# Fitting an antibody to a DUF4258 domain-containing protein

A phenylalanine stands on a helix of this target, sharing it with a tyrosine, a lysine and a leucine, with several acidic side chains nearby. The target is a DUF4258 domain-containing protein from candidate division KSB1, possibly just one domain of it, and the binder is an antibody Fv. All structures and outcomes here are computed, with each effect judged from a predicted interface and none measured.

Target sequence: MAPVPEKILWLVSRGYIEFSGKGYKQLFAGPYDEDDVKNAILFGQVVKKERDETKVAKHKYTIIGPAQNGVSLYCCGKIRKKISGEEYFIITFHDDKS

Starting heavy and light chains: VH: QVQLVQSGAEVKKPGASVKVSCKASGYTSNVRIIHWVRQAPGQGLEYMGWIPLRDDLANYAQKFQGRVTMTRDTSISTVYMEVRRLRSDDTAVYYCATIRRSRSVWGQGTLVTVSS VL: DIVMTQSPSSLSASVGDRVTITCRASQNINNRLHWYQHEPGKAPKLLIYAASNLKGGVTSRFSGSGSGTDFTLTISTLQPEDFATYYCLQRPSDTGTFGGGTKVDIK

Folding the sequences together gives this model.
């Protein structure tokens, strides 16, 4: 396992975070909300780093860390550029039962 | 804290449409999804659907597919819910809400009265 | 859409009684069921999230149990302030569904 890159920590701590369509459905369904995802990233570790199929020379990160209640969350995301600047883009998240 | 403020009450005739607005203000960085719920007189709560405040499509309960359209204007942190081809049984108080694990915020409600 | 069958539709009980309200889902929704209290003239108030988790600030007289299709809200010792209508809400799919509600009247 590796530490979460400082750039990701900075983006998340500053609230520069966004969710995919699947991520929105996961927020809708519950039981974990955005604050749980932020906590898992801020206090988690990278367990997998993959090449992002949608962008050359970019990576997807699998981060496992605690929700606010201590349950281990699985979070897959990537750094994404927007006109307004960079953000951490959450592709999917859920409890880590494996 | 987050507040949801809805547009005022409306009186409509059958067959018309109504568009209710819901503006989010305050600490909105955690507002991701706006839910729409209604309550007809003497009835229970009825879930209508939800819309992301940012870039995603609205999701509608089956009963409302084809008659309800939810839209948003992110520049003013506002969502809209429109019901078309109104019937008398659409008379209800319509609520927007954020519904989260540890916190829910509800708009004040908008009474829509459909009468001939 | 998933149908939620809530029972009873109403009940009368005395202060101090144990009250039990049930919801049954038409298909497996795991633990994605939430309980709300609704007083006339007020916004609905979340009591229990994810079947059994008490929301912070809510009295421990309220508890929830169940998973899959069958869920229960229990008020261990009914108080005068607990007369209200109670709703279950499921959100495991693209949309949610409320139960029909249970009105609790104090004798």
């Amino acid at each position: 396992m590796a530490p979460v890159p400082e750039k990701i920590l900075w983006l998340v701590s500053r609230g520069y975070i966004e969710f995919s369509g699947k991520g929105y459905k996961q927020l809708f369904a519950g039981p974990y909300d955005e604050d749980d995802v932020k906590n898992a990233i801020l206090f988690g570790q990278v367990v997998k780093k993959e090449r992002d199929e949608t962008k050359v020379a970019k990576h997807k990160y699998t981060i496992i860390g605690p929700a606010q209640n201590g349950v281990s969350l699985y979070c897959c995301g990537k750094i994404r550029k927007k006109i307004s600047g960079e953000e951490y883009f959450i592709i999917t998240f859920h409890d880590d039962k494996s | 804290q987050v507040q949801l403020v809805q547009s005022g009450a409306e009186v409509k005739k059958p067959g018309a449409s109504v568009k209710v607005s819901c503006k989010a203000s305050g600490y909105t960085s955690n507002v991701r999804i706006i839910h729409w719920v209604r309550q007809a007189p003497g009835q229970g709560l009825e879930y209508m659907g939800w819309i992301p405040l940012r870039d995603d499509l609205a999701n509608y309960a089956q009963k409302f597919q084809g008659r309800v359209t939810m839209t948003r204007d992110t520049s003013i942190s506002t969502v809209y819910m429109e019901v078309r081809r109104l019937r008398s049984d659409d008379t209800a108080v319509y609520y927007c809400a954020t519904i989260r694990r540890s916190r829910s915020v509800w708009g004040q409600g908008t009474l829509v009265t459909v009468s001939s | 859409d998933i149908v939620m069958t809530q029972s009873p539709s109403s009940l009368s009980a005395s202060v101090g009684d144990r009250v039990t309200i049930t919801c049954r889902a038409s298909q497996n929704i795991n633990n994605r069921l939430h309980w709300y209290q609704h007083e006339p003239g007020k916004a609905p108030k979340l009591l229990i999230y994810a079947a059994s988790n008490l929301k912070g600030g809510v009295t421990s007289r309220f508890s929830g149990s169940g998973s899959g299709t069958d869920f229960t809200l229990t008020i261990s010792t009914l108080q005068p302030e607990d007369f209200a209508t109670y709703y279950c809400l499921q959100r495991p799919s693209d949309t949610g569904t409320f139960g029909g509600g249970t009105k609790v009247d104090i004798k």

Numbering runs sequentially along each chain. Antibody residues are marked heavy or light.

That phenylalanine is target Phe28, and in the starting model it is surrounded by heavy Ile33, His35, Tyr47 and Trp50 and light Arg91. Heavy-chain arginines face target Glu18, Asp33, Glu34, Asp35 and Asp36. This design is the first running best, and each variant is built on and compared with the running best of the moment.

## Heavy p.Ser102Thr + light p.Arg91Tyr

What comes of changing CDR-H3 and CDR-L3 together? The pair is predicted to weaken binding sharply. Heavy Ser102 only grazes target Asp33, while light Arg91 lies against target Phe28. The variant cannot be placed reliably on the target, so its contacts are unknown and neither mutation can be singled out.

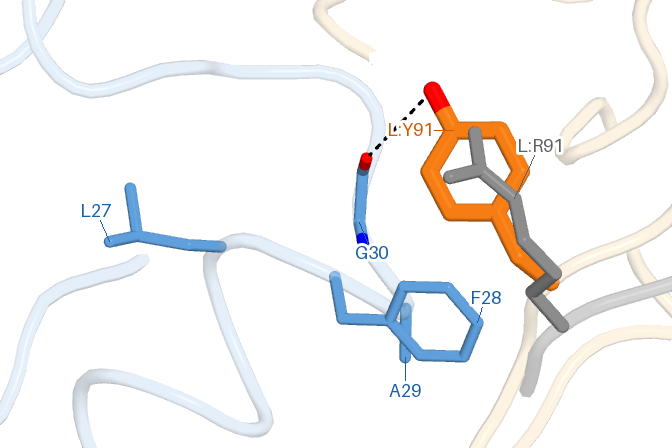
Light p.Arg91Tyr near target Leu27, Phe28, Ala29 and Gly30, with the old side chain gray, the new one orange and the target blue. In every panel, a dashed line is a polar contact in that particular model; the text follows the consensus of the predictions, so the two can differ.

## Heavy p.Asn59Trp

How does tryptophan fare at this CDR-H2 position? The modelled interface deteriorates. Heavy Asn59 just brushes target Lys25, and the replacement yields no trustworthy complex. The large ring may be hard to accommodate at this edge of the site.

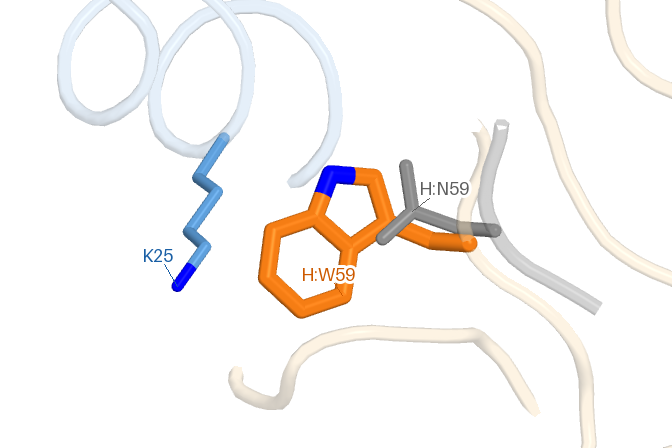
Heavy p.Asn59Trp beside target Lys25.

## Heavy p.Asn59Val

And valine in the same place? It too is predicted to weaken binding, again without a dependable pose. Valine is small, so bulk cannot explain both results. Both mutations remove a polar amide near target Lys25, which may be the common cost.

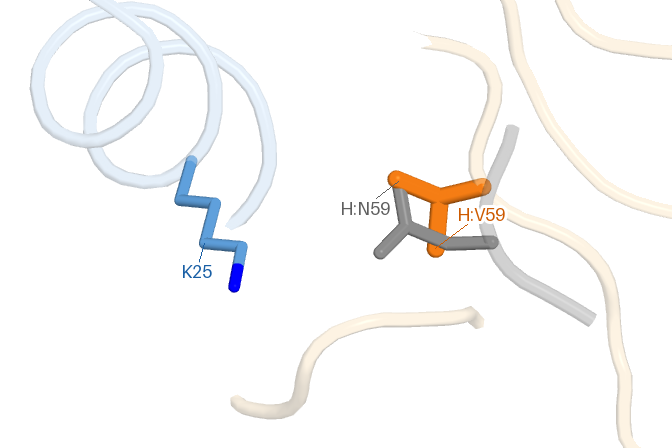
Heavy p.Asn59Val beside target Lys25.

## Light p.Ser93Asn

Does swapping one small polar residue for another in CDR-L3 matter? Predicted binding is essentially unchanged. Either side chain merely skims target Phe28. Elsewhere, heavy Asp55 gains a salt bridge to target Arg80 and heavy Asp56 a hydrogen bond to the backbone of target Gly21, but with no net benefit the mutation is not kept.

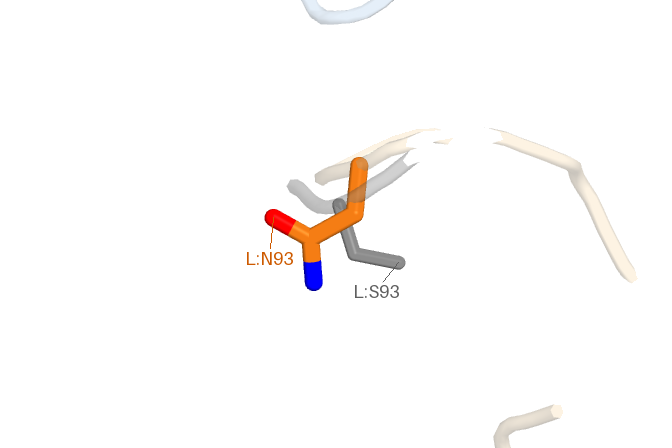
Light p.Ser93Asn, with no target residue near enough to draw.

## Light p.Thr95Ile

What does a greasier residue do further along this loop? The modelled interface gets worse. Light Thr95 has only a glancing contact with target Phe28. Isoleucine keeps the branched shape and gives up the hydroxyl, but the variant's placement is too uncertain to reveal a cause.

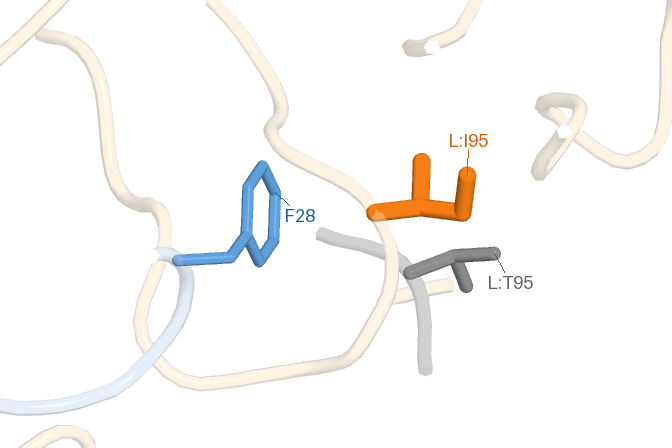
Light p.Thr95Ile near target Phe28.

## Light p.Gly96Arg

What happens when a CDR-L3 glycine becomes arginine? Binding is predicted to weaken greatly, and no credible pose emerges. Light Gly96 sits at the margin of target Phe28. A long, charged side chain may find no room there, or the loop may rely on glycine's flexible backbone.

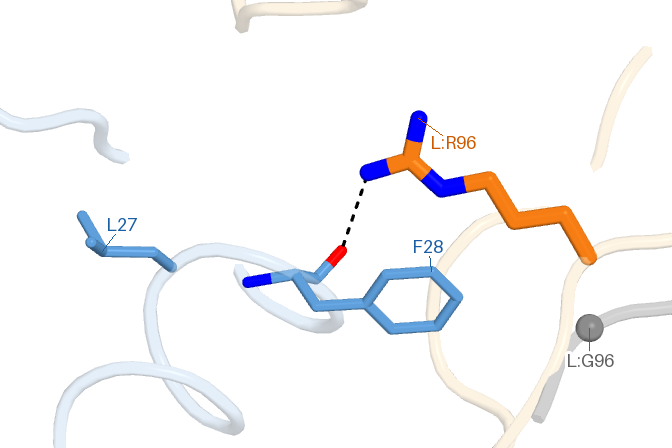
Light p.Gly96Arg near target Leu27 and Phe28.

## Heavy p.Ser29Asn + p.Ile33His

How does CDR-H1 respond to this pair? The modelled interface deteriorates severely, leaving no reliable complex. Heavy Ser29 hardly reaches target Glu34, whereas heavy Ile33 nestles against target Tyr24, Leu27 and Phe28. A polar histidine plausibly suits that hydrophobic patch poorly, though its effect is not isolated.

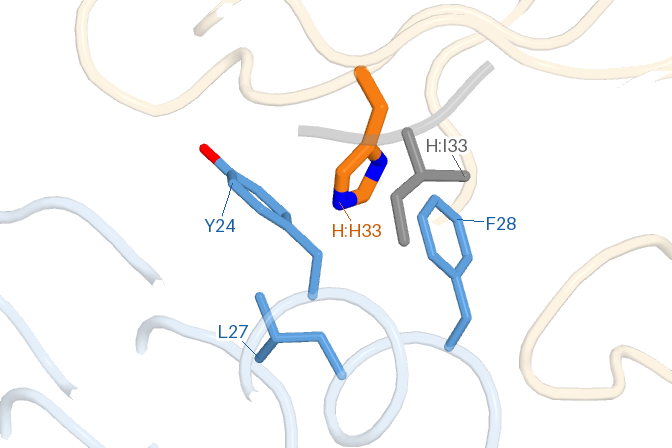
Heavy p.Ile33His facing target Tyr24, Leu27 and Phe28.

## Heavy p.Pro52Gly

What if CDR-H2 trades a rigid proline for glycine? The mutation is predicted to weaken binding. Heavy Pro52 rests on target Tyr24, and glycine keeps only a trace of that contact. Heavy Asp55 now leans on Tyr24 and heavy Leu57 on target Gly21, while heavy Arg101 trades its hydrogen bond with target Gln68 for one to the backbone of target Pro31. The proline probably supplies both packing surface and loop shape.

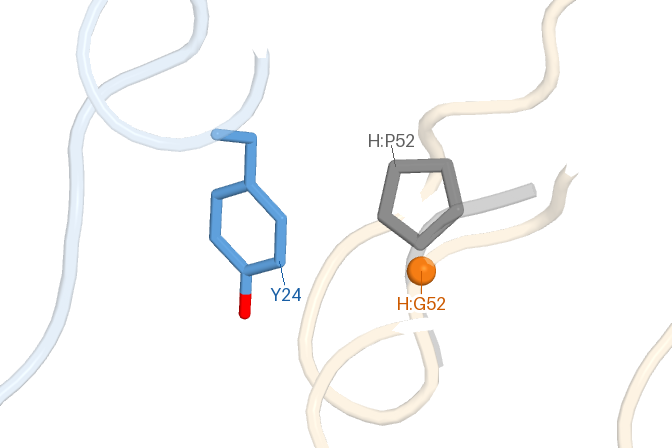
Heavy p.Pro52Gly beside target Tyr24.

## Heavy p.Ile33Leu + p.Ser102Val

What do these aliphatic replacements in CDR-H1 and CDR-H3 do? Together they make the modelled interface worse, and the pose is uncertain. Leucine is as hydrophobic as heavy Ile33 but branches differently, which could spoil the fit against target Tyr24, Leu27 and Phe28. Valine could equally be responsible, since it removes the hydroxyl of heavy Ser102 near target Asp33.

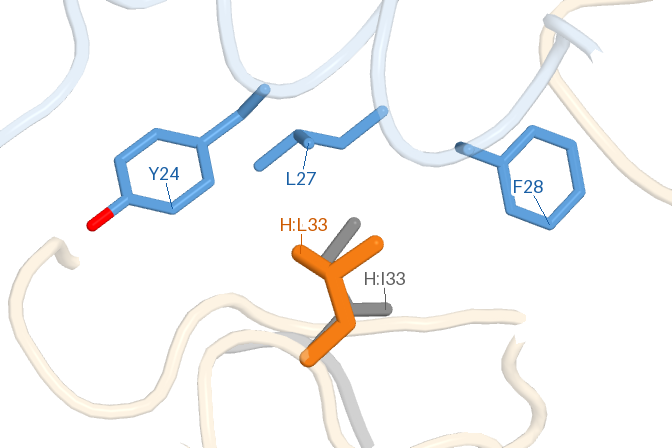
Heavy p.Ile33Leu facing target Tyr24, Leu27 and Phe28.

## Heavy p.Arg32Gln + p.Asp55Arg

What follows when CDR-H1 loses an arginine and CDR-H2 gains one? The pair is predicted to strengthen binding and becomes the running best.

Heavy Arg32 forms salt bridges with target Glu18 and Glu34, hydrogen-bonds to the backbone of target Ile17, and lies against target Phe19, Tyr24 and Leu27. Glutamine holds no lasting contact in this comparison. Heavy Asp55 has none either, but arginine in its place settles against target Glu18 and Tyr24 and hydrogen-bonds to the backbone of target Phe19.

The acidic patch may be better served by an arginine reaching from CDR-H2, with an aspartate removed as well. The credit belongs to the pair, as neither mutation is tried alone.

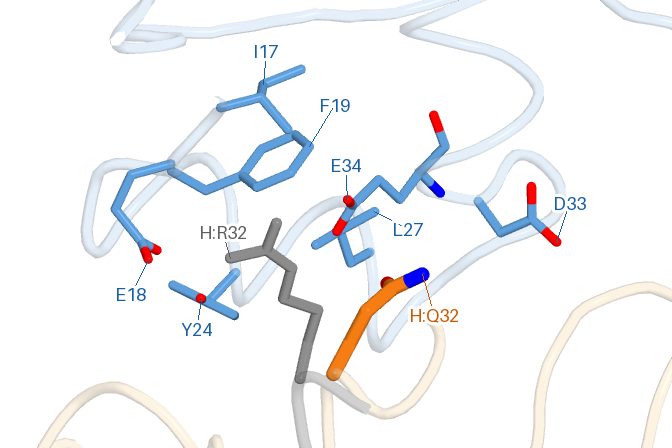
Heavy p.Arg32Gln with target Ile17, Glu18, Phe19, Tyr24, Leu27, Asp33 and Glu34.

## Light p.Asn30Gly

Does removing a CDR-L1 side chain register? The modelled interface stays about the same. Neither asparagine nor glycine makes a persistent contact with the target, which probably explains the indifference. The running best keeps light Asn30.

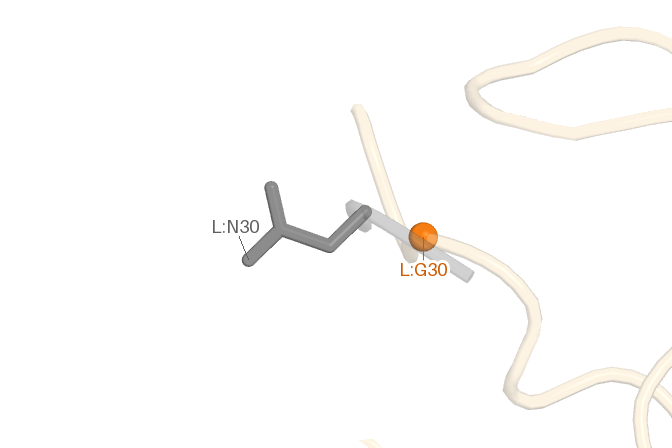
Light p.Asn30Gly, with no target residue within drawing range.

## Light p.Asp94Asn

What is the effect of neutralizing this CDR-L3 aspartate? The modelled interface improves, and the mutation is carried forward. The salt bridge from light Asp94 to target Lys25 becomes a hydrogen bond from asparagine. An amide costs less to take out of water than a carboxylate, and it may sit more comfortably near a largely acidic site.

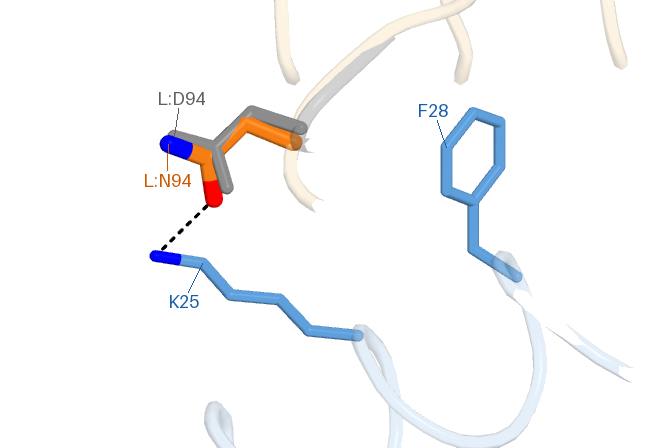
Light p.Asp94Asn near target Lys25 and Phe28.

## Heavy p.Arg54Asp

How does a charge reversal in CDR-H2 play out? It is predicted to weaken binding. In the running best, heavy Arg54 forms salt bridges with target Glu18 and Glu34 and a hydrogen bond with target Tyr24. Aspartate keeps the hydrogen bond and leans on the tyrosine, but puts negative charge beside Glu18, a likely source of repulsion.

Heavy Arg55 also loses its packing against Glu18, heavy Gln32 a contact it has by now with Glu34, and heavy Arg100 its salt bridge to target Asp33. New contacts from heavy Ser29 and Val31 do not make up the difference.

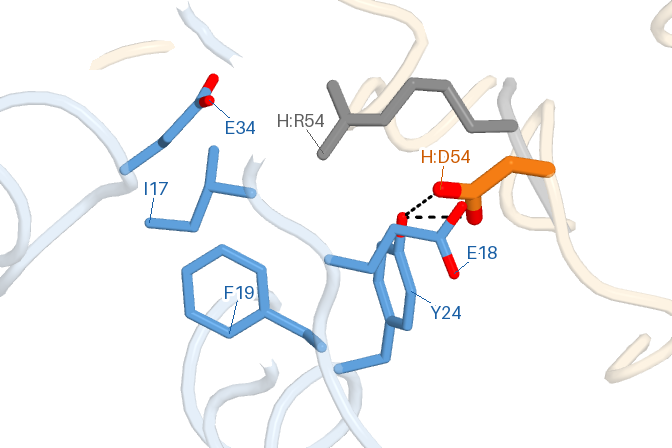
Heavy p.Arg54Asp among target Ile17, Glu18, Phe19, Tyr24 and Glu34.

## Light p.Pro92Tyr

What does tyrosine do in place of the CDR-L3 proline? Binding is predicted to strengthen, making this the new running best. Light Pro92 grazes target Ala29, and tyrosine only brushes Ala29 and target Phe28, while heavy Tyr47 loses its packing against Phe28. These contacts do not explain the gain, though a change in loop shape might.

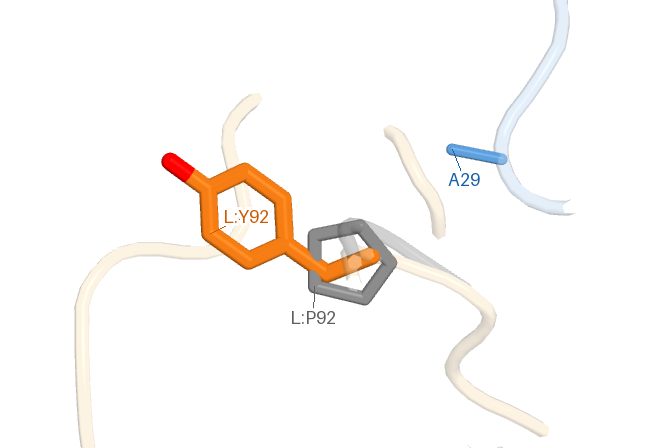
Light p.Pro92Tyr near target Ala29.

## Light p.Arg91Trp + p.Gly96Thr

How does CDR-L3 take two larger residues? The modelled interface deteriorates badly. Light Arg91 lies against target Phe28 and hydrogen-bonds to its backbone, whereas tryptophan rests on target Ala29, Gly30 and Pro31 instead. Threonine loses the faint contact that light Gly96 has with Phe28.

Heavy Arg100 gives up its salt bridge to target Asp35, and light Arg32 its hydrogen bond to the backbone of Gly30, despite new packing from heavy Val31 and light Asn94. The fit around Phe28 seems disturbed, and either mutation could be the cause.

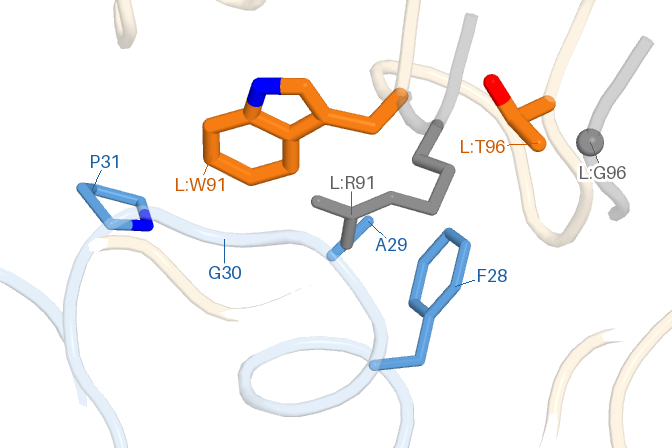
Light p.Arg91Trp + p.Gly96Thr with target Phe28, Ala29, Gly30 and Pro31.

## Heavy p.Asn59His + light p.Thr95Ile

What happens when these two positions change together? Predicted binding holds level, and the pair is not kept. Like the residues they replace, histidine skims target Lys25 and isoleucine skims target Phe28, while light Asn94 gains packing against Lys25.

Histidine fits the idea that heavy position 59 prefers a polar residue. The isoleucine was unfavorable alone in the starting design, so either its partner or the mutations adopted since may offset it.

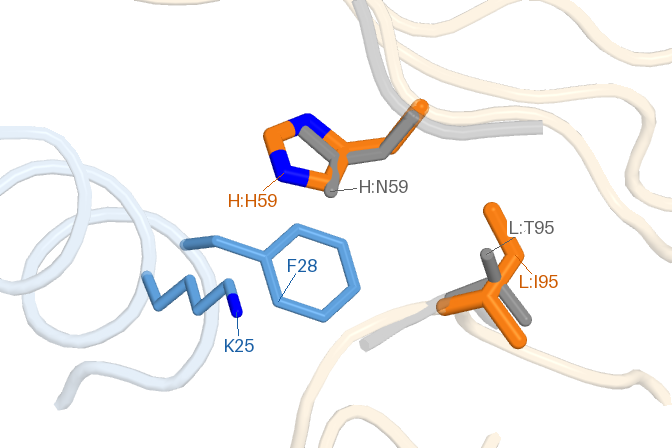
Heavy p.Asn59His + light p.Thr95Ile near target Lys25 and Phe28.

## Light p.Gly96Met

How does an uncharged, flexible side chain fare at this glycine? It is predicted to weaken binding substantially. Methionine does press against target Phe28, but heavy Ile33 loses its own contact with that residue. Heavy Arg101 loses its salt bridge to target Asp36 while gaining a hydrogen bond to the backbone of target Pro31, and light Arg32 lets go of target Gly30. Every variant with a side chain here fares far worse, suggesting that Phe28 needs the space or the loop needs the glycine.

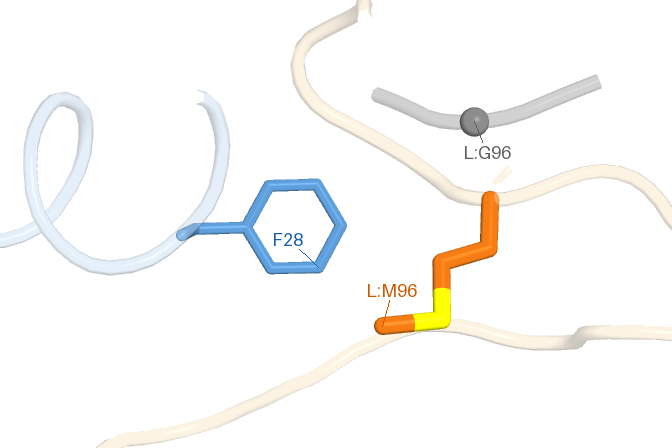
Light p.Gly96Met against target Phe28.

## The design that results

The overall best carries heavy p.Arg32Gln + p.Asp55Arg and light p.Pro92Tyr + p.Asp94Asn. Its modelled interface is confidently placed and much improved over the start.

Final heavy and light chains: VH: QVQLVQSGAEVKKPGASVKVSCKASGYTSNVQIIHWVRQAPGQGLEYMGWIPLRRDLANYAQKFQGRVTMTRDTSISTVYMEVRRLRSDDTAVYYCATIRRSRSVWGQGTLVTVSS VL: DIVMTQSPSSLSASVGDRVTITCRASQNINNRLHWYQHEPGKAPKLLIYAASNLKGGVTSRFSGSGSGTDFTLTISTLQPEDFATYYCLQRYSNTGTFGGGTKVDIK

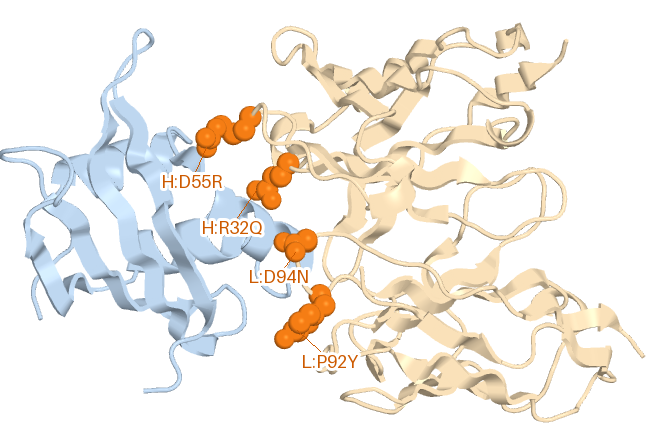
The whole final complex, with the target pale blue, the binder pale orange and side chains that differ from the start as orange spheres.

## What this target wants from a binder

The predictions favor a close hydrophobic fit around target Tyr24, Leu27 and Phe28, provided by heavy Ile33, His35, Trp50 and Pro52. Light Arg91 adds packing and a backbone hydrogen bond at Phe28, and light position 96 does best as glycine. The evidence for keeping heavy Ile33 and light Arg91 is less direct, since they change only in pairs.

Around that core, the models favor long, positive side chains facing the acids. Heavy Arg54 pairs with target Glu18 and Glu34, and heavy Arg55 also pairs with Glu18, despite lying near target Arg80. Heavy Arg100 and Arg101 cover target Asp33, Asp35 and Asp36, and light Arg32 hydrogen-bonds to the backbone of target Ala29 and Gly30.

Neutral amides serve at the edges, where heavy Gln32 hydrogen-bonds to target Glu34 in the final model and light Asn94 to target Lys25. Tyrosine is favored over proline at light position 92, for reasons that remain unclear.

The predictions argue against negative charge beside target Glu18, hydrophobic residues at heavy position 59, glycine in place of heavy Pro52, and added bulk at light position 96, even when it makes a new contact with target Phe28.